Client: The target is a DUF4174 domain-containing protein from Sphingobacteriaceae: MNKLTLSILILIFSTLQSSAQQNNKREIWLFTPDADNASFITQKSALTDAAGLNERDLIVHEVVGVKANQTKFKKYKAAAKTFTFILIGKDGGEKLRSNQPISKEKLYRTVDDMPMRKSEMKRQKP

The starting antibody Fv is: VH: EVQLQESGPGLAKPSQTLSLTCSVTGSSITKNFWNWIRKFPGNKLEYMGYIFSSGDTYYNPSLKSQISITRDTSKNHYYLQLNSVTTEDTATYYCARTDYNPGGMDVWGTGTTVTVSS VL: DIVLTQSPASLPVSLGQRATISCRASKSDGPDFSGYVHWYQQKPGQPPKPLIYLASNLASGVPARFSGSGSGTDFTLNIHPVEEEDAATYYCQHYYGDDETFGGGTKLEIK

Predicted starting complex, target first:
Amino acid sequence: MNKLTLSILILIFSTLQSSAQQNNKREIWLFTPDADNASFITQKSALTDAAGLNERDLIVHEVVGVKANQTKFKKYKAAAKTFTFILIGKDGGEKLRSNQPISKEKLYRTVDDMPMRKSEMKRQKP
Amino acid sequence: EVQLQESGPGLAKPSQTLSLTCSVTGSSITKNFWNWIRKFPGNKLEYMGYIFSSGDTYYNPSLKSQISITRDTSKNHYYLQLNSVTTEDTATYYCARTDYNPGGMDVWGTGTTVTVSS
Amino acid sequence: DIVLTQSPASLPVSLGQRATISCRASKSDGPDFSGYVHWYQQKPGQPPKPLIYLASNLASGVPARFSGSGSGTDFTLNIHPVEEEDAATYYCQHYYGDDETFGGGTKLEIK
Repeated sequence: MNKLTLSILILIFSTLQSSAQQNNKREIWLFTPDADNASFITQKSALTDAAGLNERDLIVHEVVGVKANQTKFKKYKAAAKTFTFILIGKDGGEKLRSNQPISKEKLYRTVDDMPMRKSEMKRQKP
Repeated sequence: EVQLQESGPGLAKPSQTLSLTCSVTGSSITKNFWNWIRKFPGNKLEYMGYIFSSGDTYYNPSLKSQISITRDTSKNHYYLQLNSVTTEDTATYYCARTDYNPGGMDVWGTGTTVTVSS
Repeated sequence: DIVLTQSPASLPVSLGQRATISCRASKSDGPDFSGYVHWYQQKPGQPPKPLIYLASNLASGVPARFSGSGSGTDFTLNIHPVEEEDAATYYCQHYYGDDETFGGGTKLEIK
């Protein structure tokens, strides 16, 4: 492996680590055609554990109404006629997508299985 | 029980405007998505567009210059208007309600056939 | 724009056998929408009715002999065992944001 090849690998790795560290929050994006959608209502009831969300650096974005939010629906590839749940990690990558409500247990398991989250939990334990 | 029924002229001439009505019973058109779909000779289906509970509409881009979807909430009817029709618009036209979760179309009308010919 | 290609266009099958219908989204227009596929059944003289939502979820009242699978650009509808009442045309539908397209249909015929 020559010096140029090693330098390219280091740059790629550093860029990935920088990108992951540029976002201090994991983002939940909820998309719905209106506020009365049953899955949206159910999903909000599963996101009331403020302590568990905060511990995992989770923030929730609610996008209600297709016409007013066409750019966001297109950007996140959310279908106009149904509820969509999207989880975005600290590296900006999409980690979970569902057209059904995600339970608190599944959300936390998904986040807690992430490599960066596992590192965070180790640093928080004496 | 929700029921949808299309009505229209059966026959139209090229360059005319086609107007169809969907009569809805058992559910208010002020809720949900209300769709138009057509089936061509040869059994190909084409999604045409919707009107949403808010009154907002979506039109298939291939039809954007021709299509208009409107409603009359007091009659619980919604409408399709297709301008400047040609023989290529000969089809069976369906109205349909969206299954709000998960977004497919669960209740359809029986369809109305329109022939466009000179 | 997304083009859905269904195959085969005509599917003769014997009672009790397995019918497999394929729906493929165009790669060049290809949505990366795992699970955004619905399946419909249309019998002569009737409107389409839903069979499968979101690639794999049975619609209400649909028998367990129907199943759906797939992700990405490749989706499959299976019927096993095929019964006489299954003679119909089957359509896949894909949607993305406001975009909605249908496959060309597959006519299932009982031999």

Where do they meet?

Consultant: Mostly at target loops, around Pro33 to Asn37, Lys77 to Thr82, and Asn99. Several antibody side chains surround target Lys81. All structures and outcomes here are computed, not measured. HC and LC mark the antibody's heavy and light chains, and numbering is sequential along each chain.

Client: What does HC Tyr50Leu/Gly103Thr with LC Gly97Val do?

Consultant: HC Tyr50 rests against target Lys81, HC Gly103 grazes target Lys81 and Thr82, and LC Gly97 shares a backbone hydrogen bond with target Ala80. This step is a large predicted loss, with no reliable pose. Replacing the glycines may crowd the interface, but no single swap can be blamed. The parent sequence, meaning the best so far, stays.

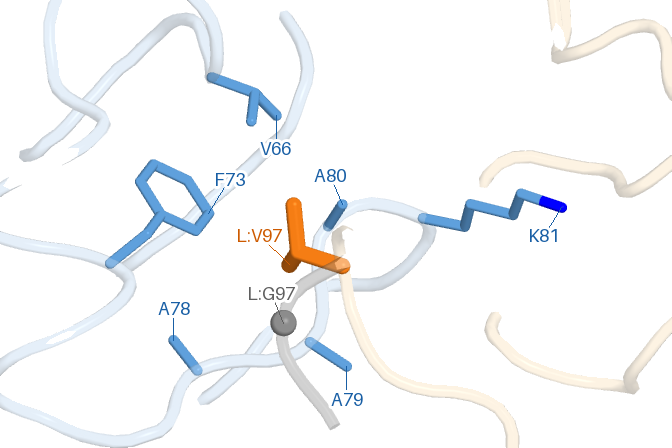
LC Gly97Val is overlaid on the parent pose near target Ala78 to Lys81, with the old side chain gray, the new one orange and target residues blue. Throughout, dashed lines are the polar contacts of just the one model drawn; some don't hold up in repeat predictions, and the text doesn't count them.

Client: And LC Pro31Asp?

Consultant: The proline has no steady target contact. Predicted binding is about unchanged, so the swap is not kept. The aspartate forms a salt bridge with target Lys77, perhaps only repaying the cost of pulling both charges away from water.

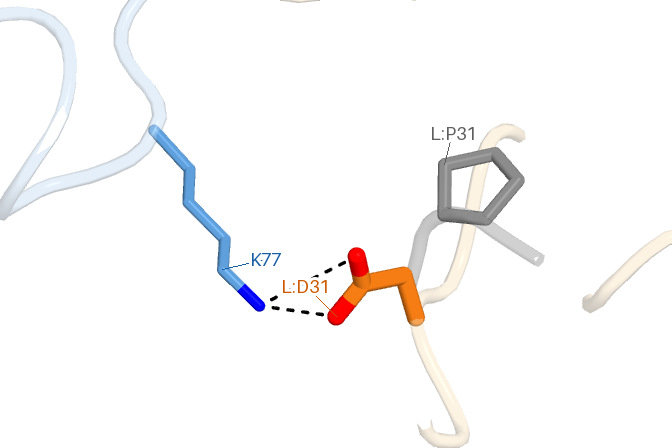
LC Pro31Asp is shown with target Lys77.

Client: What about HC Phe52Arg?

Consultant: This CDR-H2 ring lies against target Pro33 and Asp34. The variant is predicted to bind far worse, and its placement is uncertain. Arginine could in principle pair with the aspartate, but a nonpolar face against the proline probably matters more.

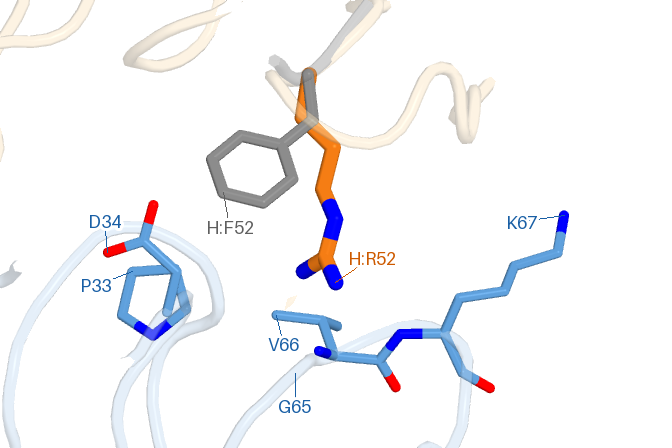
HC Phe52Arg is overlaid on the parent pose near target Pro33, Asp34 and Lys67.

Client: How does LC Tyr96Asp fare?

Consultant: The tyrosine, in CDR-L3, leans on target Lys77. The swap is inferior by the score and gives no dependable pose. A ring along the lysine's hydrocarbon stem may be worth more here than an opposite charge.

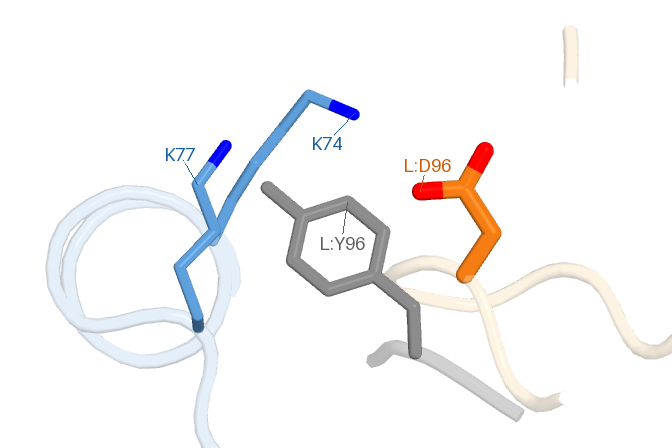
LC Tyr96Asp is shown with target Lys74 and Lys77.

Client: And HC Asn32Asp/Ser54Asn/Gly103Pro?

Consultant: The first two positions have no consistent target contact, while HC Gly103 brushes target Lys81 and Thr82. This is expected to be a much weaker binder. No trustworthy pose explains it; proline might distort CDR-H3, but its effect is not isolated.

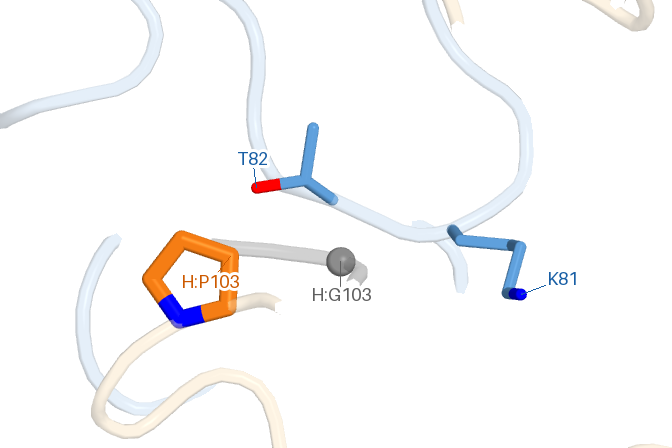
HC Gly103Pro is shown with target Lys81 and Thr82.

Client: What happens with HC Phe33Tyr/Gly103Pro and LC Glu100Thr?

Consultant: HC Phe33 contacts target Pro33 and Lys81, HC Gly103 sits beside that lysine, and LC Glu100 forms a salt bridge with it. The result is a large predicted loss, with the pose unresolved. Removing the charge partner is a plausible cause, though either HC swap could contribute.

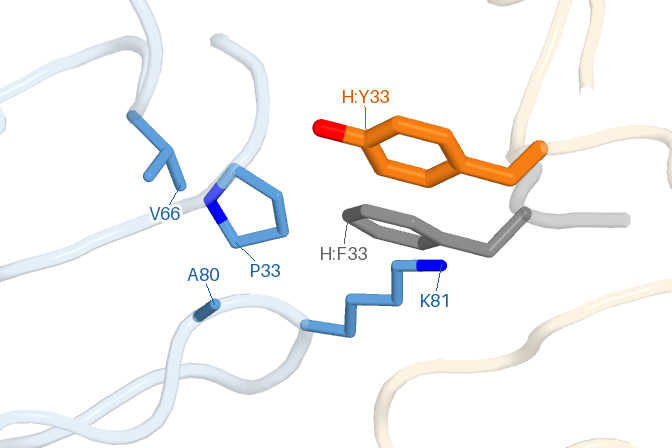
HC Phe33Tyr is shown with target Pro33, Val66, Ala80 and Lys81.

Client: What about HC Tyr100Gln?

Consultant: This CDR-H3 tyrosine lies against target Pro33, Asp34 and Asn37, hydrogen-bonding to the aspartate. The variant is predicted to bind better and becomes the parent sequence. The glutamine's backbone hydrogen-bonds to target Thr82, while HC Asn101 loses its bond to target Asn37. A slimmer, flexible side chain may let the loop settle more comfortably.

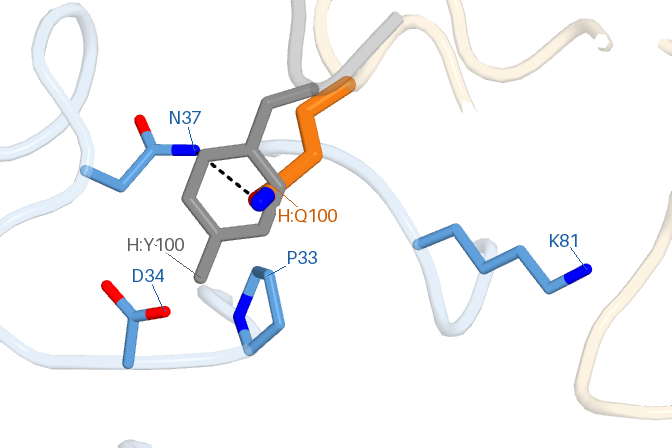
HC Tyr100Gln is shown with target Pro33, Asp34, Asn37 and Lys81.

Client: And HC Phe52Trp?

Consultant: The phenylalanine still covers target Pro33 and Asp34. Tryptophan is far inferior by the score, with no reliable placement. Being aromatic is apparently not enough, and the larger ring may not fit.

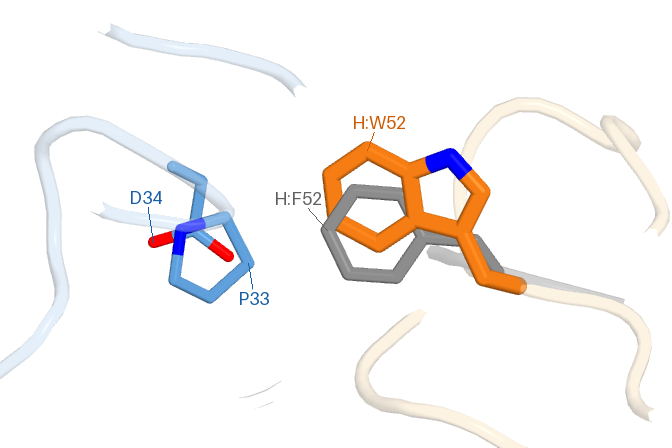
HC Phe52Trp is shown with target Pro33 and Asp34.

Client: How about HC Phe33Ile with LC Tyr36Thr/Gly97Arg?

Consultant: HC Phe33 touches target Pro33 and Lys81. LC Tyr36 rests on target Ala79 and hydrogen-bonds to target Arg97 and the Lys77 backbone, while LC Gly97 bonds to the target's Ala80 backbone. Together the swaps are predicted to bind far worse. The new contacts are uncertain; losing two rings or putting bulk in place of glycine could each hurt.

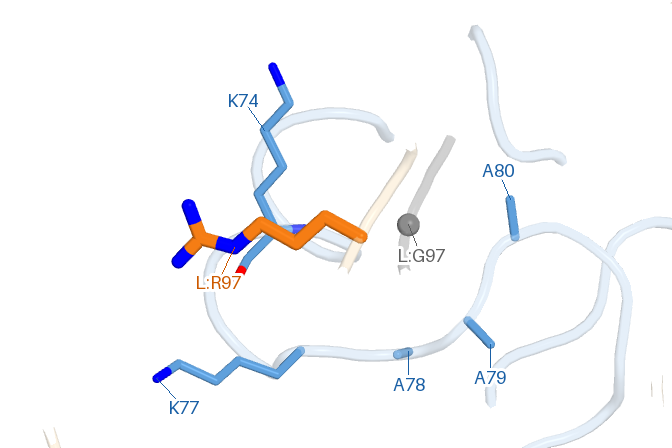
LC Gly97Arg is overlaid on the parent pose near target Lys74 and Lys77 to Ala80.

Client: What does HC Tyr50Glu do?

Consultant: The tyrosine flanks target Lys81. A large predicted loss follows, without a credible pose. Although glutamate complements the lysine's charge, this position probably needs to supply an aromatic wall, which also fits the earlier step containing leucine.

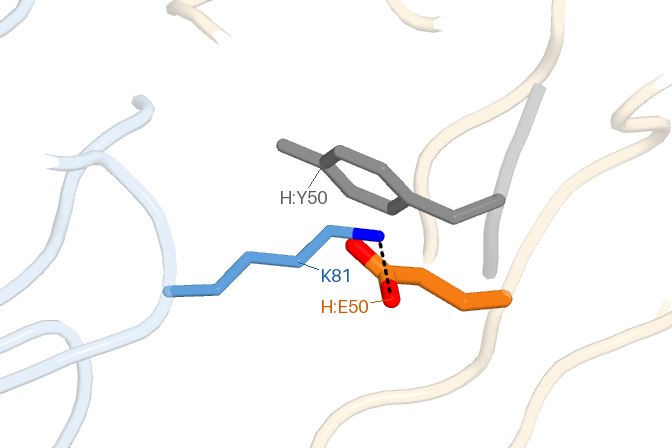
HC Tyr50Glu is shown with target Lys81.

Client: And LC Glu100Val?

Consultant: The glutamate is the salt-bridge partner of target Lys81. The variant is expected to be a far weaker binder and cannot be placed with confidence. This swap stands alone, so it suggests more directly that the enclosed lysine needs a countercharge here.

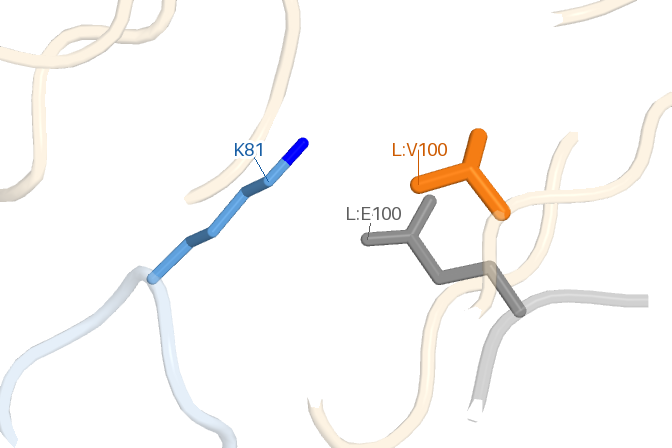
LC Glu100Val is shown with target Lys81.

Client: What about LC Tyr95Asp?

Consultant: This CDR-L3 tyrosine sits against target Ala79. The swap is a predicted gain and joins the parent sequence. The aspartate only skims that alanine, but other contacts rearrange. HC Thr98 gains a hydrogen bond to target Lys81, HC Gln100 meets target Pro33, and the LC Gly35 backbone bonds to target Asn99. Hydrogen bonds from HC Gln100, LC Asp29 and LC Tyr36 to target Thr82, Lys77 and Arg97, respectively, disappear. Less bulk and more negative charge near target Lys81 may explain the balance.

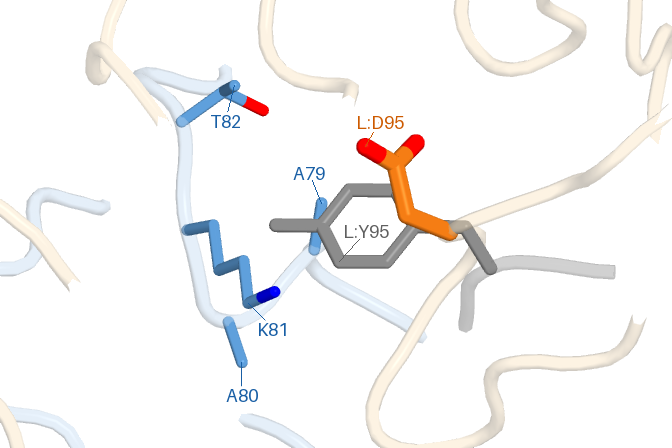
LC Tyr95Asp is shown with target Ala79 to Thr82.

Client: How does HC Phe52Lys fare?

Consultant: It replaces the ring on target Pro33 and Asp34, and is predicted to bind much worse. The lysine hardly reaches the proline, and the pose shifts. LC Pro31 and LC Tyr36 pick up contacts with target Lys77, but HC Asp56 leaves target Lys67, HC Gln100 leaves target Pro33, and HC Thr98 loses its bond to target Lys81. Phenylalanine's particular shape seems to help seat the heavy chain.

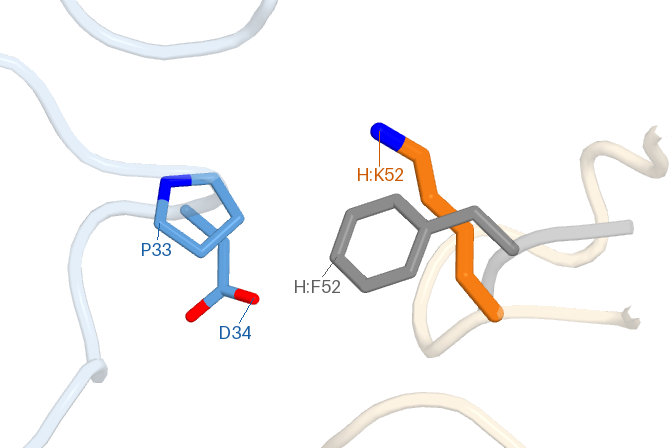
HC Phe52Lys is shown with target Pro33 and Asp34.

Client: What does LC Pro31Asp do in the current parent sequence?

Consultant: The proline still lacks a steady partner. The step is about level by the score and is not kept. The salt bridge to target Lys77 appears again, so an added contact need not mean a predicted gain.

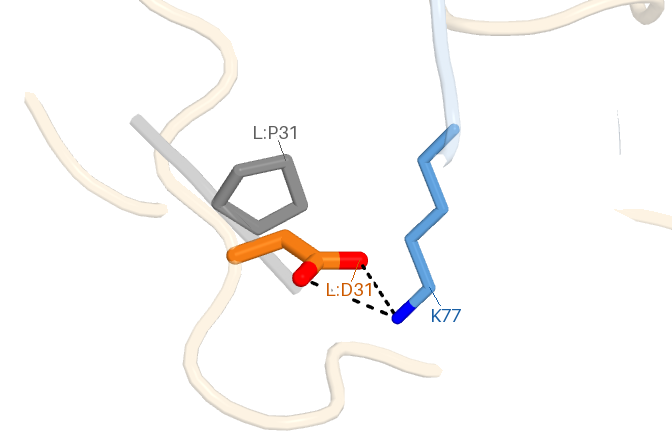
LC Pro31Asp is shown beside target Lys77.

Client: And HC Asn35Asp with LC Pro31Asp/Tyr36Thr?

Consultant: HC Asn35 hydrogen-bonds to target Lys81, LC Pro31 has no stable contact, and LC Tyr36 rests on target Ala79. The combination is superior by the score, and all three swaps enter the parent sequence. HC Asp35 forms a salt bridge with target Lys81, LC Asp31 has no steady partner, and LC Thr36 just brushes target Asn99. HC Gln100 gains contacts with target Asn37 and Thr82, while hydrogen bonds from HC Asn101, LC Gly35 and LC Gly97 to target Gln100, Asn99 and Ala80, respectively, are lost. The new salt bridge is an appealing explanation, but no variant isolates it.

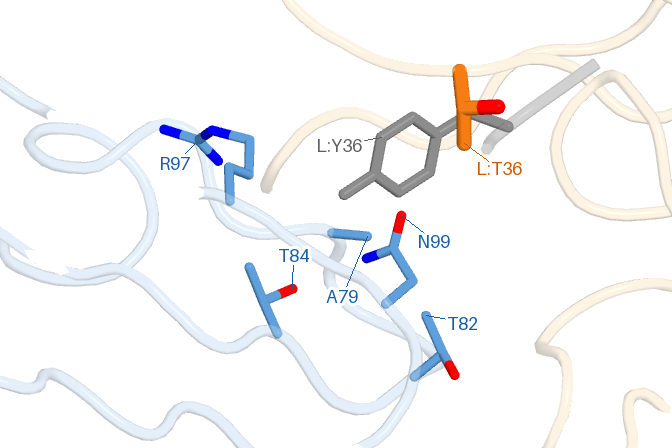
LC Tyr36Thr is shown with target Ala79, Thr82, Arg97 and Asn99.

Client: What about HC Asp35Tyr/Ser53Asn with LC Tyr96Lys?

Consultant: HC Asp35 pairs with target Lys81, HC Ser53 lightly touches target Asp34, and LC Tyr96 lies along target Lys77. This is a large predicted loss, with no dependable pose. Tyrosine may crowd target Lys81 while removing a countercharge, and the new lysine may repel target Lys77, but the effects cannot be separated.

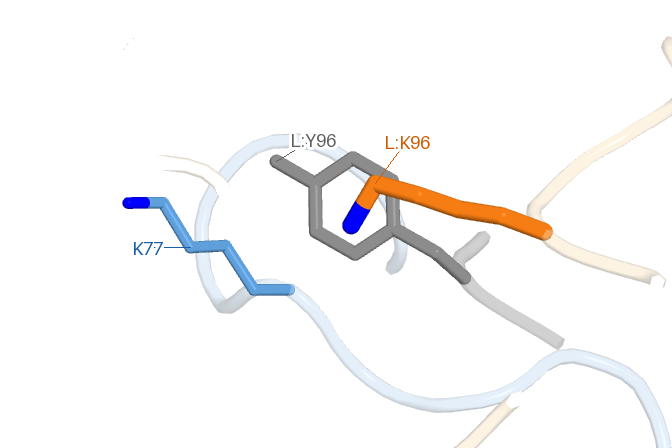
LC Tyr96Lys is shown with target Lys77.

Client: Where does that leave the design?

Consultant: The best overall carries HC Asn35Asp/Tyr100Gln and LC Pro31Asp/Tyr36Thr/Tyr95Asp: VH: EVQLQESGPGLAKPSQTLSLTCSVTGSSITKNFWDWIRKFPGNKLEYMGYIFSSGDTYYNPSLKSQISITRDTSKNHYYLQLNSVTTEDTATYYCARTDQNPGGMDVWGTGTTVTVSS VL: DIVLTQSPASLPVSLGQRATISCRASKSDGDDFSGTVHWYQQKPGQPPKPLIYLASNLASGVPARFSGSGSGTDFTLNIHPVEEEDAATYYCQHDYGDDETFGGGTKLEIK

It is predicted to bind far better than the start, with moderate confidence in the modelled interface.

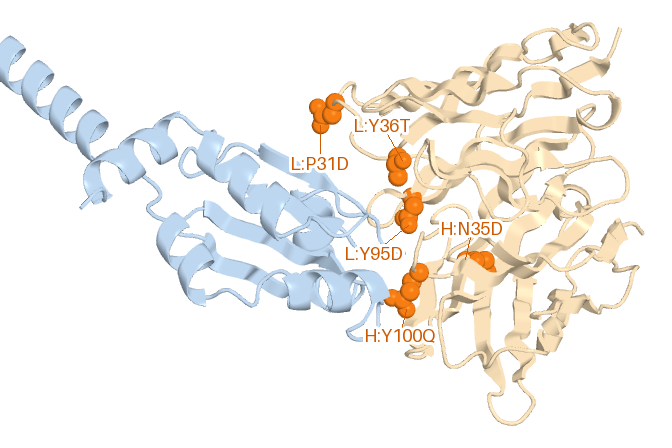
The final complex is shown with the target pale blue, the binder pale orange and side chains that differ from the start as orange spheres.

Client: What does this target want from a binder?

Consultant: The predictions favor an acidic pocket with aromatic walls around target Lys81. HC Asp35 and LC Glu100 supply the charges, HC Phe33 and HC Tyr50 the walls, and HC Tyr47 and HC Thr98 the hydrogen bonds. Alongside, they favor HC Phe52 on target Pro33 and Asp34, and LC Tyr96 on target Lys77.

Smaller polar residues are preferred to tyrosine at two positions. In the final model, HC Gln100 hydrogen-bonds to target Asp34, Asn37 and Thr82, and LC Asp95 to the backbone of target Ala80 and Lys81.

The predictions argue against removing the LC Glu100 charge, enlarging HC Phe52, or trading the rings of HC Tyr50, HC Phe52 or LC Tyr96 for charges, even complementary ones. Keeping HC Gly103 and LC Gly97 also looks prudent, though that evidence comes only from combined swaps.